# Designing a minibinder against a cyclic nucleotide-binding protein

A tyrosine stands near the end of the last helix of the target, a cyclic nucleotide-binding protein from Pseudomonadota. From this ring, the site runs back past an asparagine and a histidine to a leucine-rich hydrophobic stretch. The binder, 67 residues long, lays two helices along this surface. Every structure and binding outcome described here is computed rather than measured.

Target sequence: MDIHQEVDLLRKIPMLARLDTSKLKLLAFTSRLMHYEDGEVLFSINDPADSVYLVIEGEVEIMATTKAGDFTSVVRGVNSLVGEMAVISKSRRSATVRASGHVAALCMEGSIFLQLITSNPDVALDVLRQLSDKLVEAHHTNEALYSQLELHS

Starting binder: MTIKEERAKIGKAQRKAIKKVPDVLNDPNKSLQQLQDIIEELAKAYLKFDAETIDIVEDIKEHEARN

The predicted pose of the binder on its target:
Amino acid sequence: MDIHQEVDLLRKIPMLARLDTSKLKLLAFTSRLMHYEDGEVLFSINDPADSVYLVIEGEVEIMATTKAGDFTSVVRGVNSLVGEMAVISKSRRSATVRASGHVAALCMEGSIFLQLITSNPDVALDVLRQLSDKLVEAHHTNEALYSQLELHS
Amino acid sequence: MTIKEERAKIGKAQRKAIKKVPDVLNDPNKSLQQLQDIIEELAKAYLKFDAETIDIVEDIKEHEARN
């Protein structure tokens, strides 16, 4: 795929849609468009967090790891950031992420991702909205799980 | 203290961070540093909830195994 085709793909992604063409080309040159088949792992729990993924095509599963086994915690589709929490907070990966069917994802080095949000207010706002939505989602999930545990005690 | 009461206290700081988001999103004069600071705060809060979720799931599975 040539750079013009990659830029056209990235421009369709809402988070990146307001970047001017020169910034979008720079992002494409400094990042890698990755392809995954069903079940392939993007990264694993406790890995060093050196990159952030933006889903371009398909869906990924965020896996929770417990003593009783692994289960899918949430599914993330196009325009979703994945793995950004650990890069932002300078911690190790908190979950394993795998492809559900075919996935295309833009793999941005952590420094490139951080430059993107510190230099572009529109992108930073979209990242903030995603984080807020994810945190609200996590809160609701925890509320439901605690209610289930209370009923069984 | 019940499980419900304990969880409510643990989640209080995280809910406070979420409440700041509309003010930042709607501030016409917001700085990139303000956005970066609250993004970091939310990311750290999410990681704490994620760890707590794993603990809750394990407690539920353990309870179900006893029945």
């Amino acid at each position: 795929m040539d750079i013009h085709q990659e830029v056209d793909l990235l421009r369709k992604i809402p988070m990146l849609a307001r970047l001017d063409t020169s910034k979008l080309k720079l992002l494409a040159f400094t990042s890698r468009l990755m392809h995954y088949e069903d079940g392939e792992v993007l990264f694993s729990i406790n890995d060093p967090a050196d990159s952030v993924y933006l889903v371009i095509e398909g869906e990924v599963e965020i896996m929770a790891t417990t003593k009783a086994g692994d289960f899918t915690s949430v599914v993330r589709g196009v325009n979703s950031l994945v793995g950004e929490m650990a890069v932002i907070s300078k911690s190790r990966r908190s979950a394993t992420v795998r492809a559900s069917g075919h996935v295309a994802a833009l793999c941005m080095e952590g420094s490139i991702f951080l430059q993107l949000i510190t230099s572009n207010p529109d992108v930073a706002l979209d990242v903030l909205r995603q984080l807020s939505d994810k945190l609200v989602e996590a809160h609701h999930t925890n509320e439901a799980l605690y209610s289930q545990l209370e009923l069984h005690s | 203290m019940t499980i419900k009461e304990e969880r409510a206290k643990i989640g209080k700081a995280q809910r406070k961070a979420i409440k700041k988001v509309p003010d930042v999103l709607n501030d016409p004069n917001k700085s990139l540093q303000q956005l970066q600071d609250i993004i970091e705060e939310l990311a750290k809060a999410y990681l704490k909830f994620d760890a707590e979720t794993i603990d809750i799931v394990e407690d539920i599975k353990e309870h179900e195994a006893r029945n």

Each variant is built on the incumbent, the best design so far, and compared with it. Mutations always refer to the binder.

## 1. E6K and I10Q

With E6K and I10Q, both in the first helix, the variant scores far above the starting design and becomes the incumbent. Binder I10 has no steady contact with the target, whereas the amide of Q10 hydrogen-bonds to target Y146. Position 6 makes no lasting contact as either residue. The new bond is a plausible explanation, but the charge reversal at position 6 could also contribute.

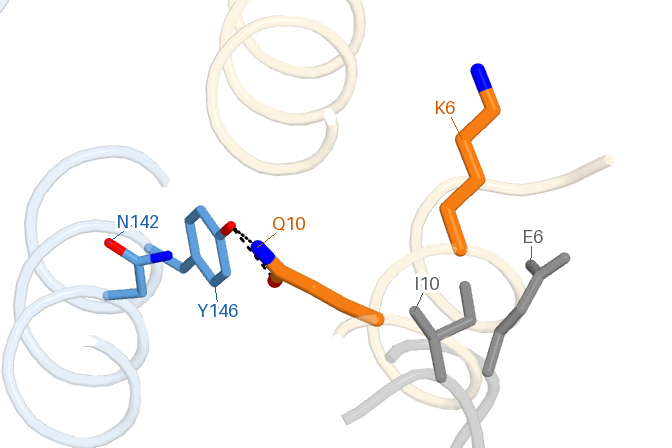
I10Q and E6K are shown with target N142 and Y146, with old side chains in gray, new ones in orange and target residues in blue. Dashes in these pictures mark polar contacts in a single prediction; the discussion ignores those that don't recur across predictions.

## 2. L42F

L42F, in the second helix, gives a far lower predicted affinity, so leucine stays. Binder L42 rests against target L128, L131 and L135. Phenylalanine keeps these partners and adds target S132, while binder Q36 loses its hydrogen bond to the backbone of target T118. The rigid ring may be too bulky here, even though its hydrophobic character matches the surroundings.

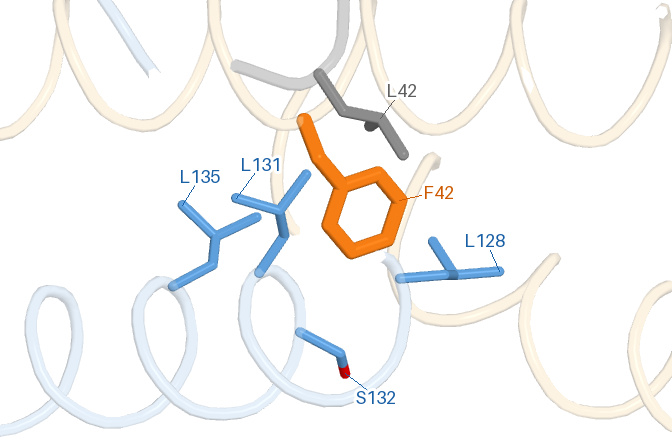
L42F is shown with target L128, L131, S132 and L135.

## 3. P22D

P22D, in the first helix, scores far above the incumbent and is carried forward with K6 and Q10. Neither proline nor aspartate steadily touches the target here, but binder Q10 now hydrogen-bonds to target H139 and N142. Proline lacks the backbone hydrogen used in helical bonding, so replacing it may let the helix settle into a better position.

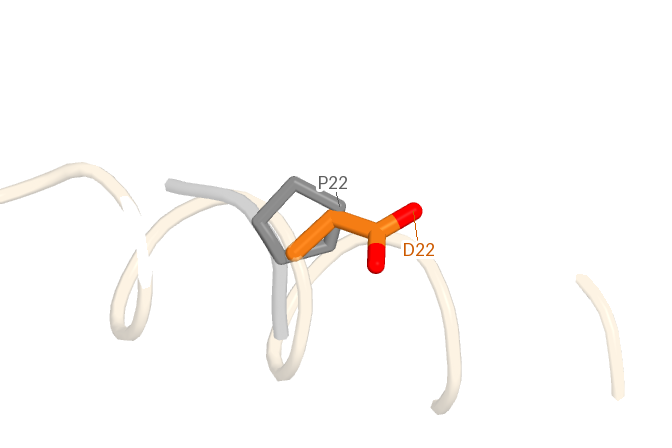
P22D is shown with the old binder laid onto the new pose and no target residue near enough to draw.

## 4. E58W

Predicted affinity is about the same with E58W, late in the second helix, and the mutation is not kept. Binder E58 lies against target loop residue K67 and its neighbor T66, bonding to the K67 backbone. Tryptophan gives up that bond and covers target T66, A68 and F71. The added packing may simply offset what is lost.

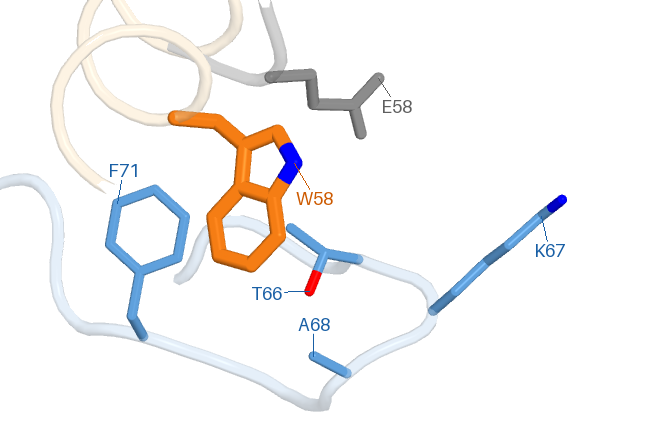
E58W is shown with target T66, K67, A68 and F71.

## 5. Q10L and T53I

The pair Q10L and T53I scores far below the incumbent and is dropped. Binder Q10 and T53, on different helices, both hydrogen-bond to target N142, and Q10 also bonds to target H139. Leucine makes no steady contact, while isoleucine packs against target A138, T141, N142 and L145. Stripping these polar partners from N142 is a likely cost, though each mutation's share is unknown.

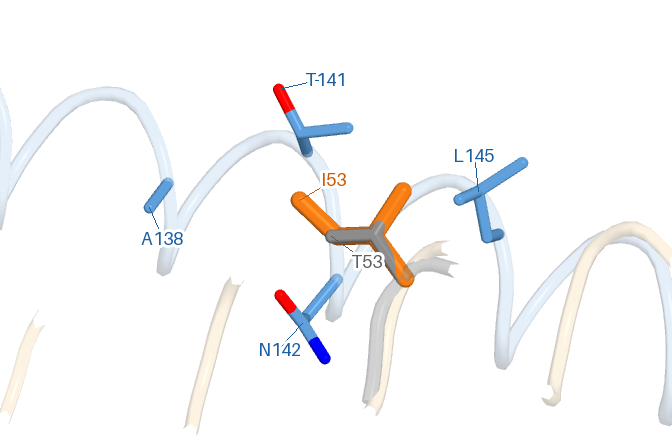
T53I is shown with target A138, T141, N142 and L145.

## 6. L25F and F49I

Combining L25F with F49I makes predicted affinity far lower, and neither is retained. In the first helix, binder L25 only grazes target L125, L128 and R129, where phenylalanine packs more fully. In the second, F49 meets target L135, A138 and H139, and its backbone bonds to N142. Isoleucine touches N142 but loses that bond and the H139 contact. Either the added ring or the missing one could be responsible.

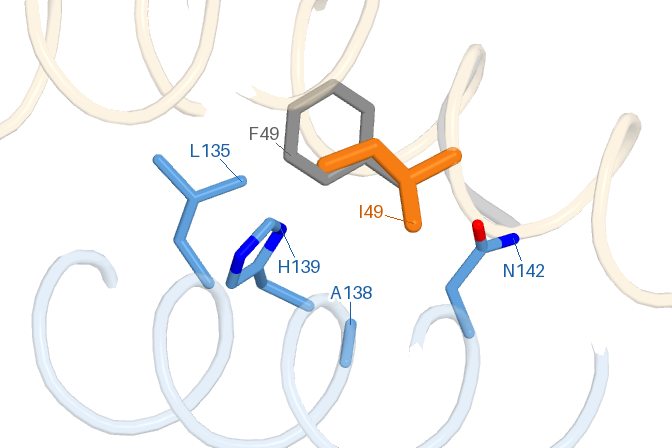
F49I is shown with target L135, A138, H139 and N142.

## 7. F49Y and E62Q

F49Y with E62Q scores below the incumbent, which stays. Tyrosine preserves the ring's packing partners and adds a hydrogen bond to target H139, while binder Q10 loses its own bond to that histidine. Position 62, near the binder's end, has no steady contact before or after. The hydroxyl may merely displace an existing partner, although an effect of the lost charge at 62 cannot be excluded.

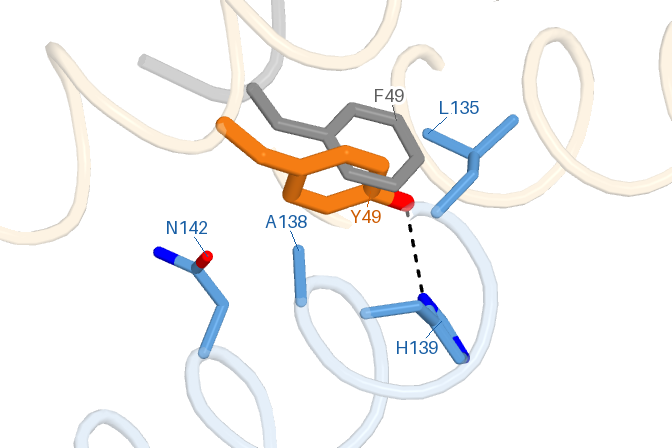
F49Y is shown beside target L135, A138, H139 and N142.

## 8. I3V and T53E

I3V and T53E together leave predicted affinity essentially unchanged, and the incumbent remains. At the start of the first helix, valine reaches the same target residues as isoleucine: Y146, L149 and E150. Position 53 switches its hydrogen bond from target N142 to S73, and binder Q10 also loses its bond to N142. Those bonds therefore seem dispensable in some settings, perhaps when another polar contact compensates.

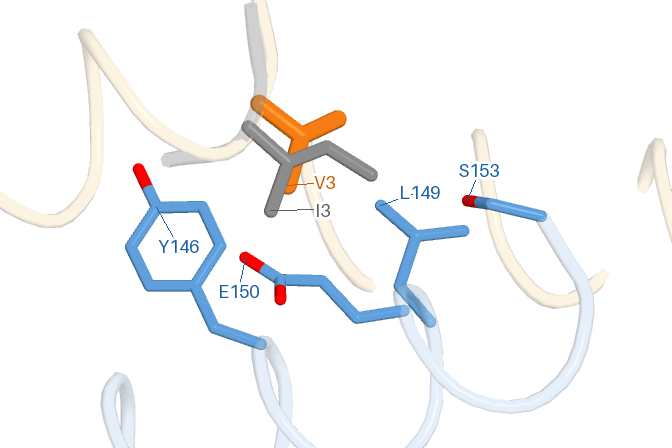
I3V is shown with target Y146, L149, E150 and S153.

## 9. E58N and D59E

The variant carrying E58N and D59E scores about level with the incumbent and is set aside. The shorter asparagine still bonds to the backbone of target K67 but no longer packs against T66. Glutamate at 59 leans on target L149, just as aspartate does. Such modest changes in contact fit the flat result.

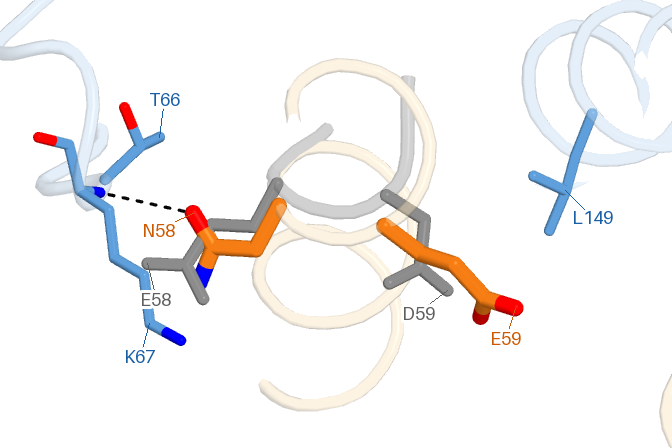
E58N and D59E are shown with target T66, K67 and L149.

## 10. K44M and F49H

Predicted affinity is lower with K44M and F49H, both in the second helix, so neither is adopted. Methionine settles against target S89, which lysine only brushes. Histidine keeps the contacts of binder F49 and hydrogen-bonds to target H139, while binder Q10 loses that bond and Y46 leaves target L135. As with tyrosine, a more polar ring may suit this partly hydrophobic spot less well, but K44M clouds the comparison.

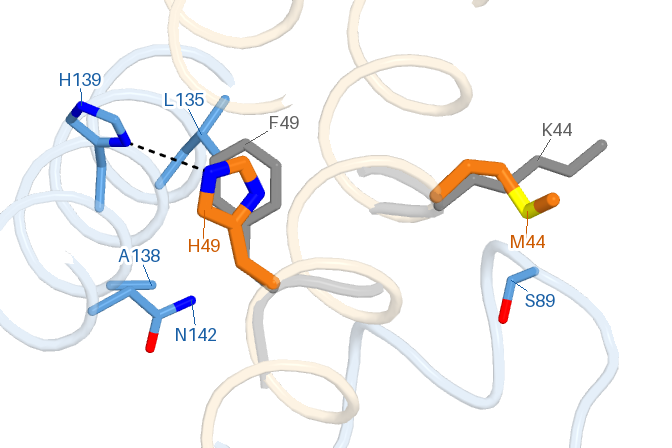
F49H and K44M are shown with target S89, L135, A138, H139 and N142.

## 11. K6W and A45F

K6W plus A45F scores far below the incumbent and is discarded. Binder K6 hardly reaches target Y146, whereas tryptophan spreads over H139, N142, E143 and Y146. Position 45 contacts target L135 as either alanine or phenylalanine. Meanwhile, binder R7 loses target Y146 and S147, and binder I3 loses target L149. One or both large rings may push the first helix out of place.

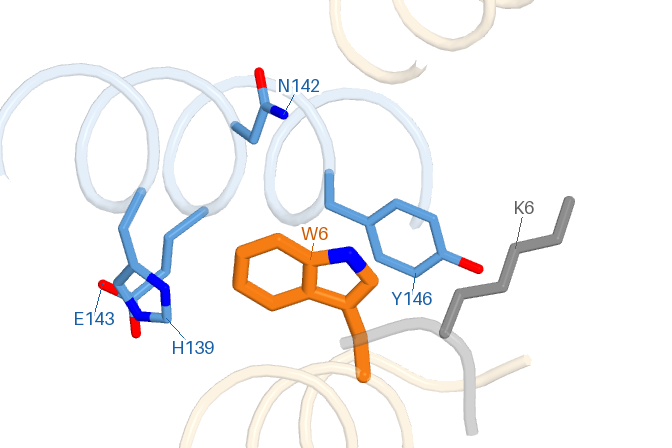
K6W is shown with target H139, N142, E143 and Y146.

## 12. I3V and R7L

With I3V and R7L, predicted affinity is about the same, and the incumbent holds. Binder R7 forms salt bridges with target E143 and E150 and a hydrogen bond with S147. Leucine trades these for packing against target N142, L145, Y146 and L149, plus a bond from its backbone to N142. Valine at 3 keeps target L149 but loses Y146 and E150. The gains and losses appear to balance.

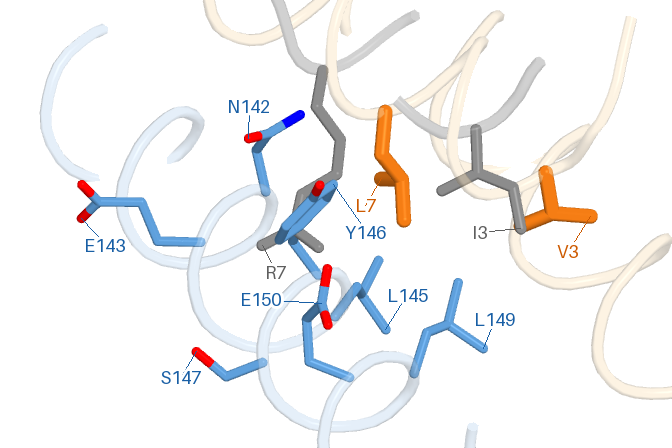
R7L and I3V are shown with target N142, E143, L145, Y146, S147, L149 and E150.

## 13. E58Q

E58Q scores on a par with the incumbent and is not carried forward. Glutamine stays against target T66 but loses glutamate's packing and hydrogen bond with target K67. Together with the tryptophan and asparagine variants, this suggests that neither the negative charge nor that bond matters much at position 58.

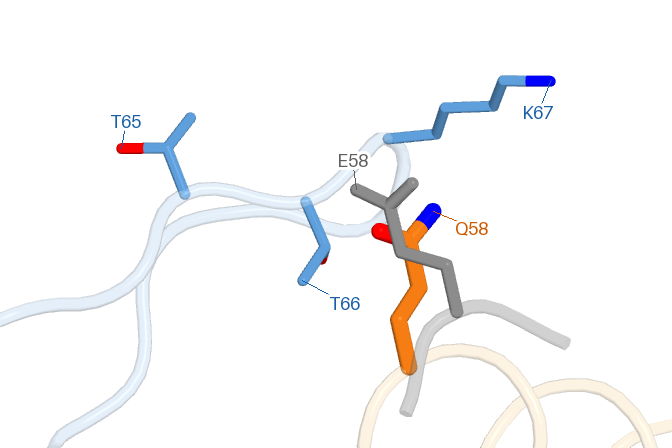
E58Q is shown with target T65, T66 and K67.

## 14. I3V and Q10L

Pairing I3V with Q10L lowers predicted affinity, so the incumbent stays. Valine retains target Y146 but loses L149 and E150. Leucine at 10 again finds no steady partner in place of glutamine's bonds to target H139 and N142. Since I3V appears in two neutral variants and both Q10L variants fall behind, losing glutamine is the likelier cause.

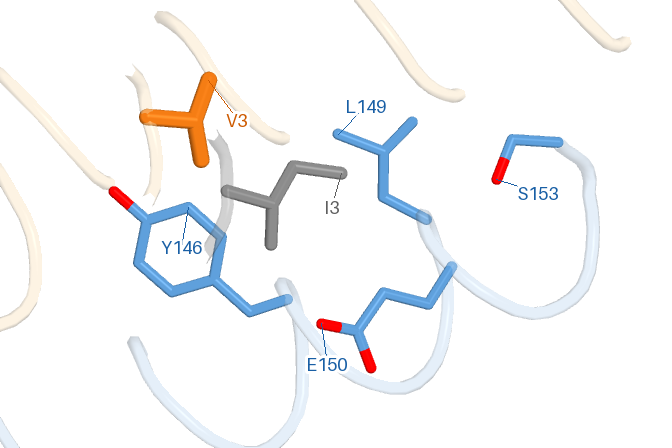
I3V is shown beside target Y146, L149, E150 and S153.

## 15. E52I

On its own, E52I in the second helix scores below the incumbent and is dropped. Binder E52 lies against target Y146 and hydrogen-bonds to it, whereas isoleucine only skims target N142. Binder I3 also loses target L149 and E150. A carboxylate pairs well with a tyrosine hydroxyl, and this link may help position both binder helices in the incumbent.

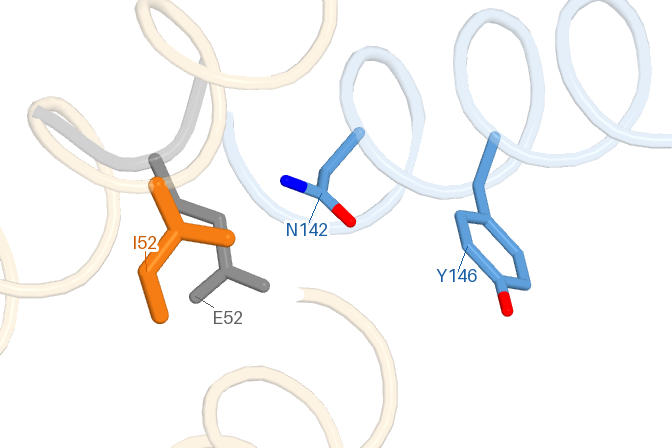
E52I is shown with target N142 and Y146.

## 16. Y46E and I54H

Predicted affinity is far lower for Y46E with I54H, and both are rejected. Binder Y46 spans target M85, K134, L135 and A138, but glutamate reaches only M85 and K134. Histidine at 54 keeps target A64, adds target I45 and A95, and bonds to the backbone of target T65 and S94. Replacing a broad ring with a charge beside hydrophobic residues plausibly outweighs these additions, though neither mutation is tested alone.

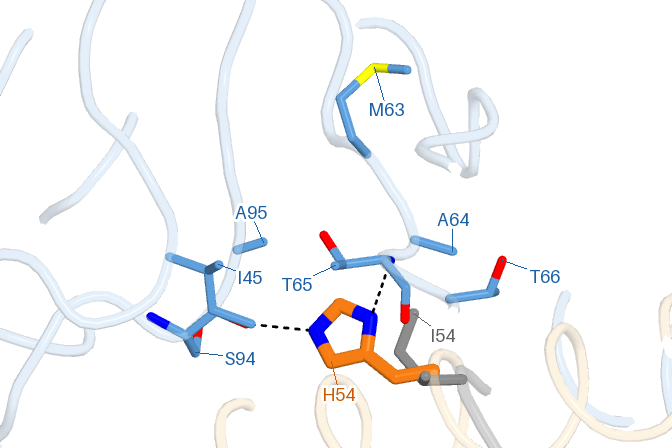
I54H is shown with target I45, A64, T65, S94 and A95.

## 17. F49W

F49W scores below the incumbent, so phenylalanine remains. Tryptophan keeps target L135 and the backbone bond to target N142, but no longer packs against A138 or H139. Binder E52 also loses its bond to target Y146. This single mutation shows that the predictions want more than aromatic character here, perhaps because the larger ring fits the space less well.

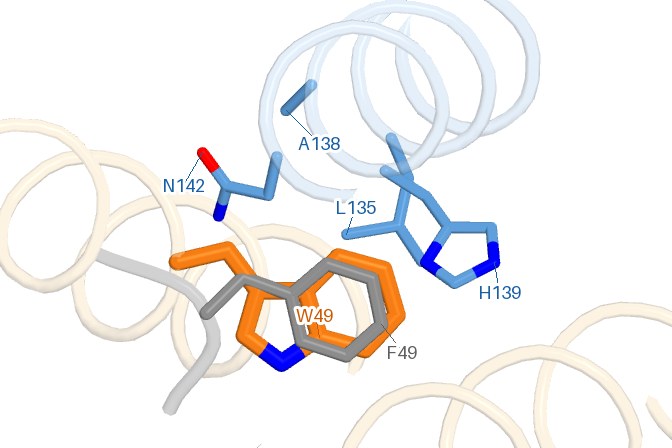
F49W is shown with target L135, A138, H139 and N142.

## 18. R7L and L42A

R7L with L42A gives a higher predicted affinity, and this variant becomes the incumbent. Leucine at 7 again exchanges arginine's salt bridges for packing against target N142, L145, Y146 and L149. Binder K4 gains a salt bridge to target E150 and a hydrogen bond to S153. Alanine at 42 keeps target L131 while giving up L128 and S132.

Less bulk at 42 may let the helices seat better, which would fit the result for L42F. However, L42A is never tested alone, and R7L is neutral alongside I3V, so the credit belongs to the pair.

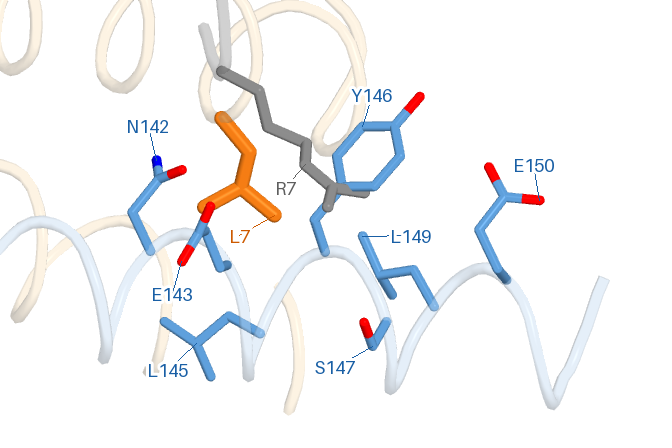
R7L is shown with target N142, E143, L145, Y146, S147, L149 and E150.

## The best design and what the target favors

The best design carries E6K, R7L, I10Q, P22D and L42A. It scores far above the start, and its interface is predicted with confidence.

Final binder: MTIKEKLAKQGKAQRKAIKKVDDVLNDPNKSLQQLQDIIEEAAKAYLKFDAETIDIVEDIKEHEARN

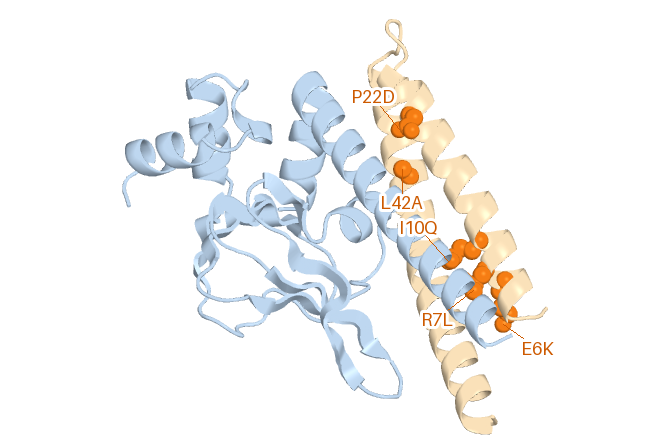
The whole final complex is shown with the target in pale blue, the binder in pale orange and side chains that differ from the start as orange spheres.

The predictions favor a hydrophobic core, with binder I18, V21, L35, I39, Y46 and F49 covering the target helix around L128, L131 and L135. They prefer phenylalanine at 49 and probably a broad ring at 46. Farther along, they accommodate leucine at 7 against target Y146, paired with alanine at 42, while binder K4 supplies the salt bridge to target E150.

They also favor glutamine at 10, facing target N142, and aspartate over proline at 22, where the final model shows a bond to target S132. Glutamate is preferred to isoleucine at 52, although its contact with target Y146 is absent from the final model. Position 58 tolerates varied side chains.

The predictions argue against extra bulk at 42 or 49. Less certainly, because the mutations come in pairs, they disfavor leucine at 10, glutamate at 46, polar rings at 49, and large rings at 6 and 45 together.